Client: The target is a DUF6455 domain-containing protein from Roseibium.

Target sequence: MGWIDRMNERAALMGRMLETIDAMDPEQQGHSLARGLRTASGNCMNCKNAEACARWLDEHPEGTGMAPEICLNRTLFASWKKN

Starting nanobody: QVQLVESGGGSVQAGGSLRLSCAASGNIRSINTFGWFRQAPGKEREGVAALIRYFRVAYYADSVKGRFTVSLDNAKNTVYLQMNSLKPEDTALYYCAALEYSSRRGRGLRESIKYWGQGTQVTVSA

All structures and binding effects here are predicted by computer rather than measured in a laboratory.

Numbering sequentially along each chain, the first trial is L109V in the binder's CDR3. The leucine rests against target E9, A50, E51 and A54. Is complex formation favoured or disfavoured?

Consultant: Neither, in the prediction, so the starting design remains the reference. Valine keeps no lasting contact, which suggests that the leucine's packing contributes little.

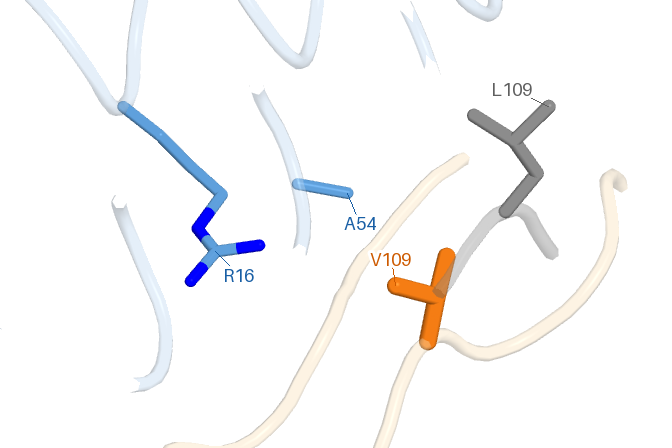
L109V near target R16 and A54, with the old binder laid onto the new pose; in close-ups the old side chain is gray, the new one orange and target residues blue. Here and below, any dashes link polar atoms that lie close in one sampled model; only those that persist from model to model count as bonds in the text.

Client: How would you describe the impact of L109N, a polar replacement for that leucine?

Consultant: Negligible, most likely. Asparagine also lets go of the target, so a hydrophobic side chain seems optional here.

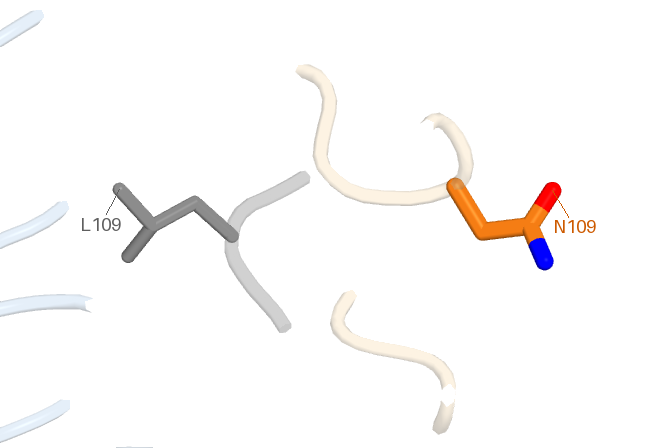
L109N, with the old binder laid onto the new pose and no target residue close enough to draw.

Client: In CDR2, Y59 lies against target W3, M7, S41 and M45 and hydrogen-bonds to the backbone of G42. Would Y59V strengthen the grip?

Consultant: No, predicted binding stays roughly where it was, and tyrosine remains. Valine reaches only W3 and M7, so covering those hydrophobic residues may be enough.

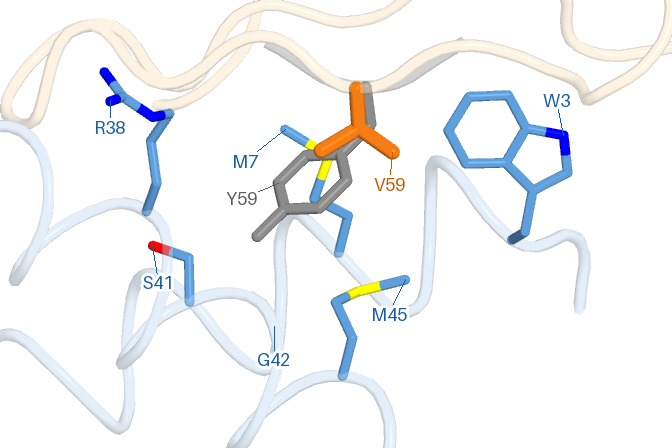
Y59V with target W3, M7, R38, S41, G42 and M45.

Client: In CDR3, S112 hydrogen-bonds to target N8, and K114 forms a salt bridge with target D5. Does S112Q+K114G favour the complex?

Consultant: It is predicted to disfavour it, so both edits are dropped. Glutamine bonds to N8 and the D5 backbone, but the salt bridge goes, as does binder Y59's bond to G42. The lost charge pairing is a plausible cause, though this trial cannot separate the edits.

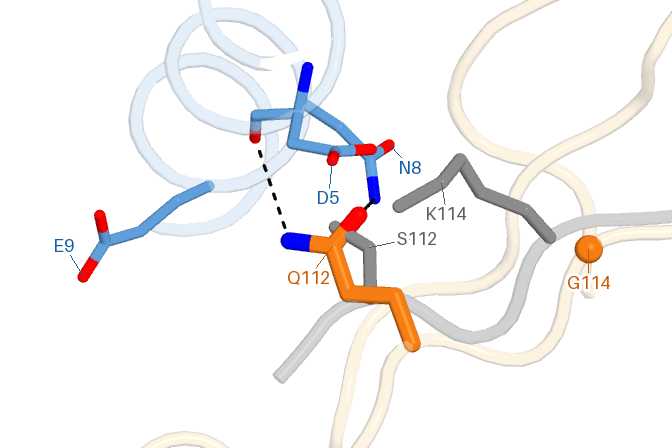
S112Q+K114G with target D5, N8 and E9.

Client: Y101 in CDR3 leans on target E9 and A12. What is the impact of Y101N?

Consultant: Positive, most likely, and this becomes the reference. Asparagine only grazes A12, so extra contact cannot explain the gain. Perhaps the loop settles more easily against the target helix without a bulky ring.

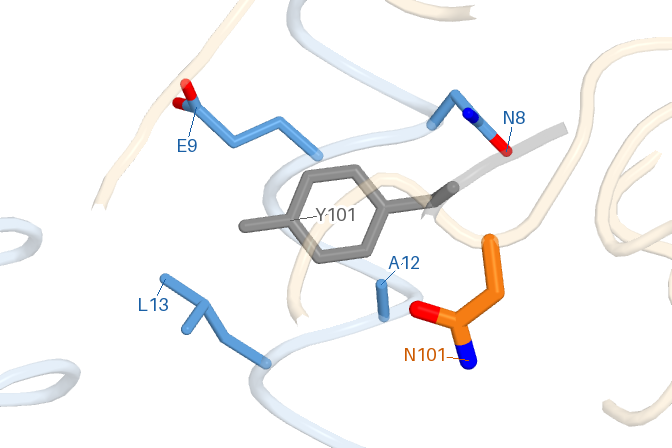
Y101N with target N8, E9, A12 and L13.

Client: With N101 grazing target A12, and S112 bonding to target N8 and the D5 backbone, would N101W+S112R tighten the grip?

Consultant: No, the modelled grip is far weaker. Tryptophan meets A12 and G15, while arginine lies against E9 without the serine's hydrogen bonds. Crowding or those lost bonds could be responsible, and neither edit can be singled out.

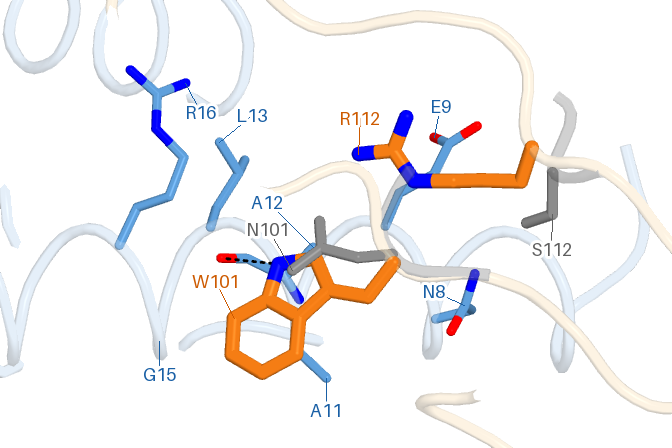
N101W+S112R with target N8, E9, A11, A12, L13, G15 and R16.

Client: Also in CDR3, L99 sits against target I4 and N8, while R110 brushes target M1 and E9. Is binding favoured by L99R+R110Y?

Consultant: It is strongly disfavoured in the prediction, and no reliable binding pose emerges. A charge beside hydrophobic I4 may be costly, but R110Y could share the blame.

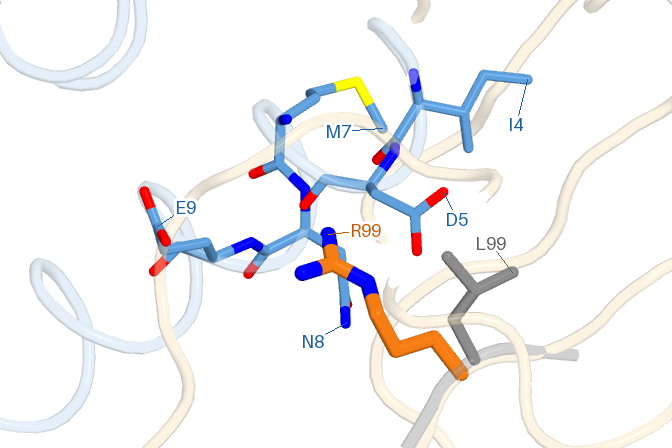
L99R with target I4, D5, M7, N8 and E9, the variant laid onto the earlier design's pose.

Client: T33 in CDR1 touches target M7 and N8 and hydrogen-bonds to N8. How about T33V+L99E, which also replaces that leucine beside target I4?

Consultant: Very negative, most likely, again with no dependable pose. Valine cannot make the threonine's hydrogen bond, and glutamate brings charge to a hydrophobic contact. Both charged replacements at 99 come with large losses, casting suspicion there, although neither is tested alone.

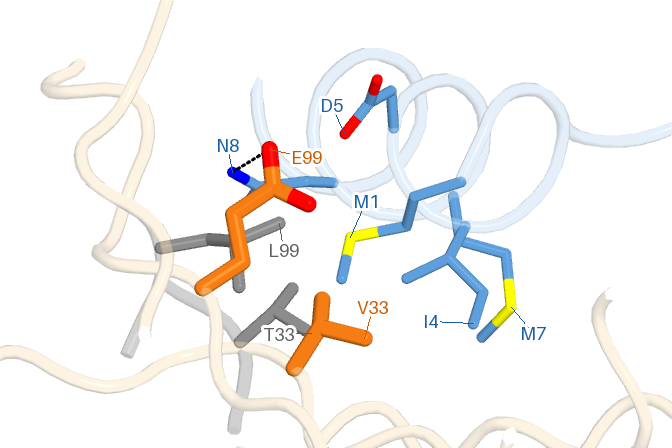
T33V+L99E with target M1, I4, D5, M7 and N8.

Client: Would K114G alone, replacing the lysine paired with target D5, strengthen the grip?

Consultant: No, it weakens the predicted grip. Glycine offers D5 nothing, and new contacts elsewhere, including binder F37 and W116 against target M1, do not compensate. The salt bridge appears to matter, which could also account for the S112Q+K114G result.

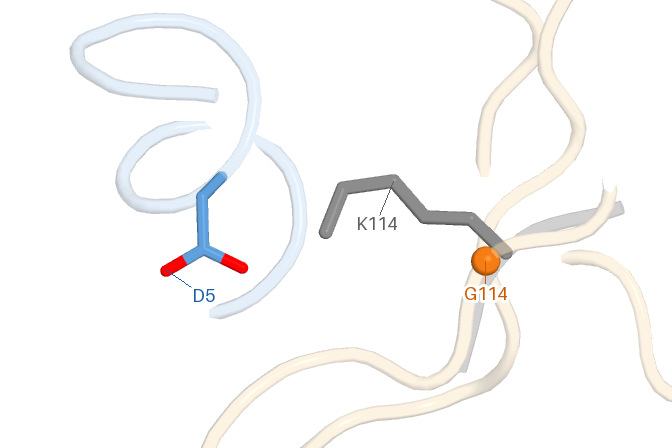
K114G with target D5.

Client: S103 in CDR3 only just reaches target R16. Is the complex favoured or disfavoured by S103T?

Consultant: Neither; predicted formation is unaffected, and serine stays. Threonine nestles against E9, A12 and L13, and its backbone bonds to R16. Added contact evidently need not improve a design.

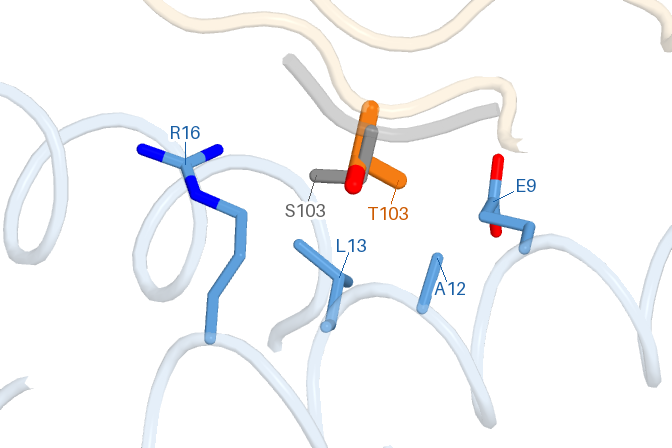
S103T with target E9, A12, L13 and R16.

Client: What impact does T33R have, replacing the threonine against target M7 and N8?

Consultant: Strongly negative, most likely. The pose becomes uncertain, so its contacts cannot be trusted. A long, charged side chain probably does not fit this close to the target helix.

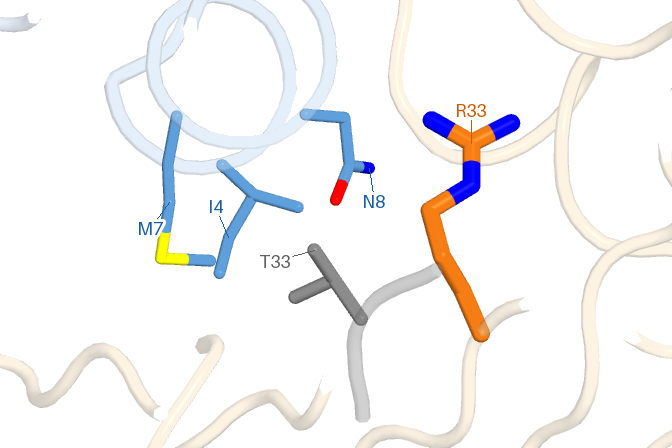
T33R with target I4, M7 and N8.

Client: Would S103G, trimming the serine near target R16, improve the grip?

Consultant: No, computed binding hardly moves. Glycine skims A12 and R16, and binder Y59 gains a bond to the backbone of target S41. Position 103 seems indifferent among these small residues.

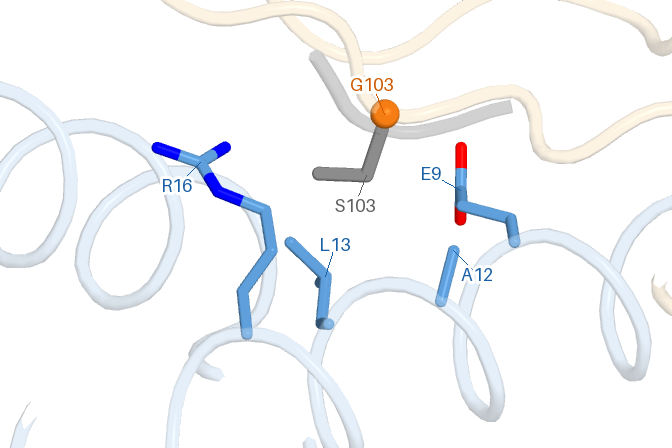
S103G with target E9, A12, L13 and R16.

Client: L51 in CDR2 has no consistent contact with the target. Does L51I favour complex formation?

Consultant: It is predicted to, and the reference now carries Y101N+L51I. Isoleucine just brushes target M7. Binder Y59 gains a hydrogen bond to target S41, while binder A50 leaves target W3. These changes explain little, though a side chain branched near the backbone may steady the strand.

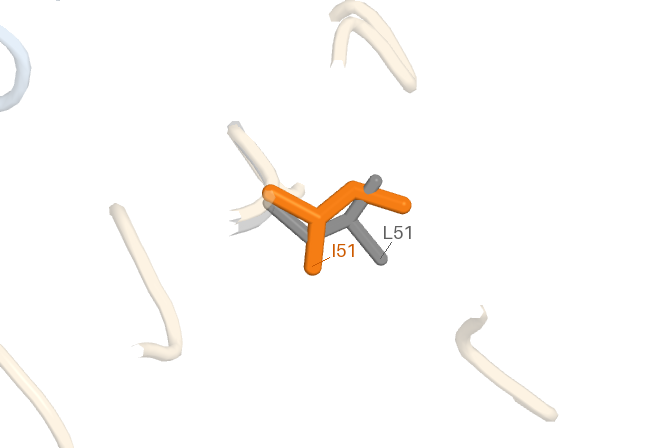
L51I, with no target residue close enough to draw.

Client: In this reference, S112 hydrogen-bonds to target D5, N8 and E9. How would you describe the impact of S112G?

Consultant: Negligible, most likely, so serine is retained. Its bonds vanish, while binder S103 engages target A12, L13 and R16, and binder R110 moves away from the like-charged R16. The loop may compensate, or those bonds may be worth little.

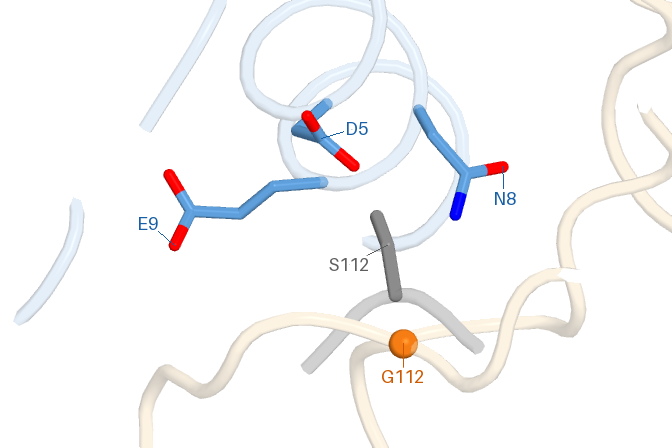
S112G with target D5, N8 and E9.

Client: T33 still bonds to target N8, and Y54 in CDR2 rests on target P26. Would T33V+Y54K strengthen the grip?

Consultant: Yes, it strengthens predicted binding, and both edits join the reference. Valine fits against M7 and N8, while lysine lies alongside E27, where a positive charge should suit. Among other shifts, binder G106 gains a backbone bond to target D58, and binder Y59 loses its bond to S41. Neither edit earns sole credit, but valine is tolerated here, pointing to L99E as the likelier problem in T33V+L99E.

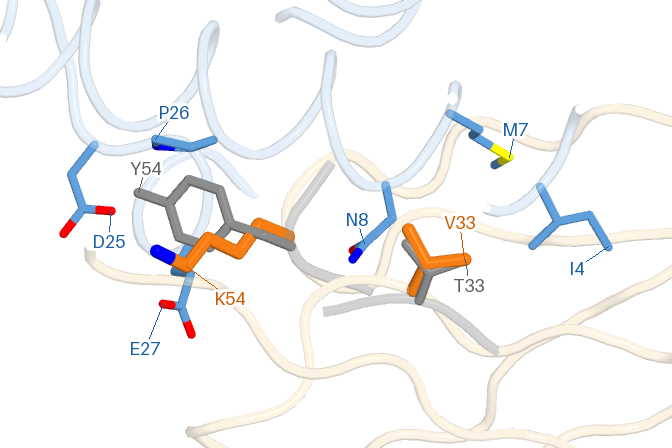
T33V+Y54K with target I4, M7, N8, D25, P26 and E27.

Client: L109 now touches target E9, L13 and A50. Is the complex favoured or disfavoured by L109I?

Consultant: Neither, as modelled, and leucine stays. Isoleucine keeps only E9. Together with the valine and asparagine results, this suggests that little depends on this side chain.

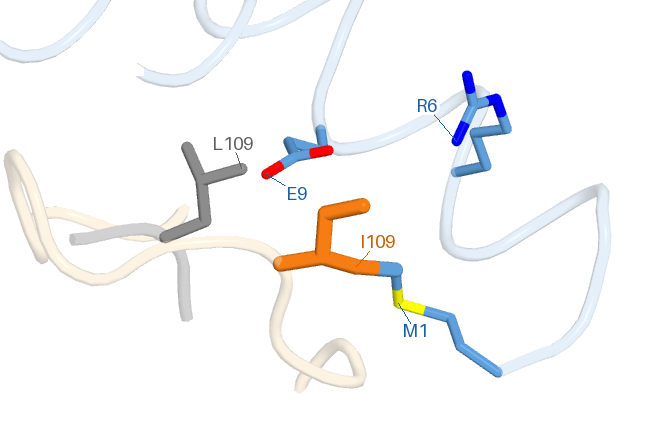
L109I with target M1, R6 and E9, the old binder laid onto the new pose.

Client: G35, at the end of CDR1, makes only glancing contact with target I4. What is the impact of G35Q?

Consultant: Strongly negative, most likely. Glutamine presses on target N8 and the pose shifts. Binder N32 gives up its hydrogen bonds to N8 for the backbone of A12, and binder V33 slides to A11 and A12. Glycine probably leaves room that the target helix needs.

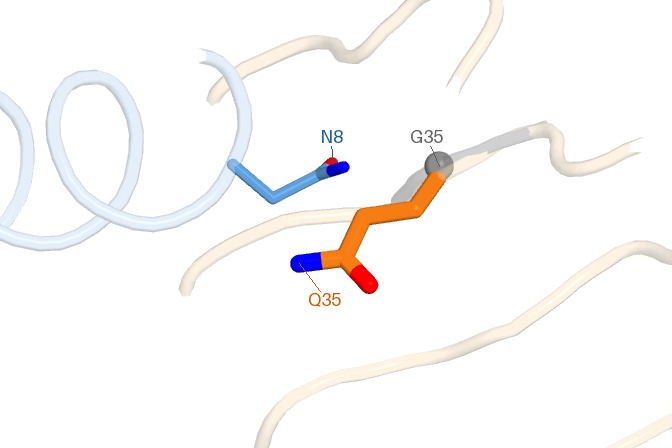
G35Q with target N8, the old binder laid onto the new pose.

Client: Which design comes out best overall?

Consultant: The one carrying T33V+L51I+Y54K+Y101N. It is predicted to bind far better than the starting nanobody, with a confidently modelled interface.

Final sequence: QVQLVESGGGSVQAGGSLRLSCAASGNIRSINVFGWFRQAPGKEREGVAAIIRKFRVAYYADSVKGRFTVSLDNAKNTVYLQMNSLKPEDTALYYCAALENSSRRGRGLRESIKYWGQGTQVTVSA

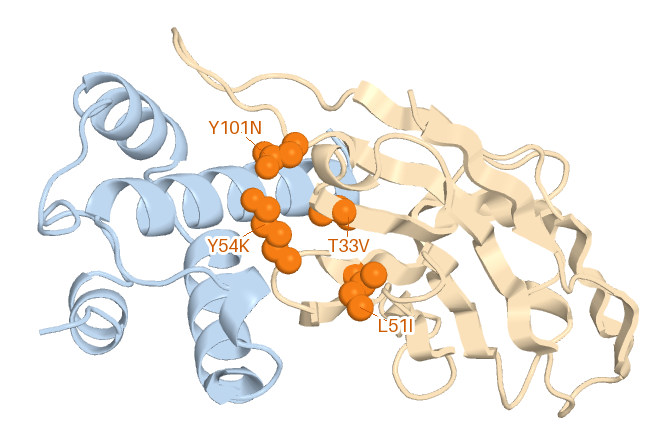
The whole final complex, with the target pale blue, the binder pale orange and side chains that differ from the start as orange spheres.

Client: What does this target want from a binder?

Consultant: The predictions favour a close fit along the target's N-terminal helix. Its W3, I4, M7 and A11 are covered by the binder's hydrophobic V33, F37, A50, I52, Y59 and L99, while binder F55 and V57 extend that surface toward target L18 and L37. Target N8 takes hydrogen bonds from binder N32 and the E100 backbone. Several of these binder positions are never varied, so their importance is inferred from the structure.

Positive charge is favoured opposite acidic residues: binder K114 at target D5 and, less certainly, binder R29, R53 and K54 around target E27. The predictions also prefer glycine at binder position 35, a compact uncharged residue at 33, isoleucine at 51 and asparagine over tyrosine at 101. Positions 103 and 109 tolerate the replacements tried, as do 59 with valine and 112 with glycine.

They argue against long side chains at 33 or 35 and against losing K114. On the weaker evidence of paired edits, they also discourage charge at 99 and added bulk at 101 and 112 together.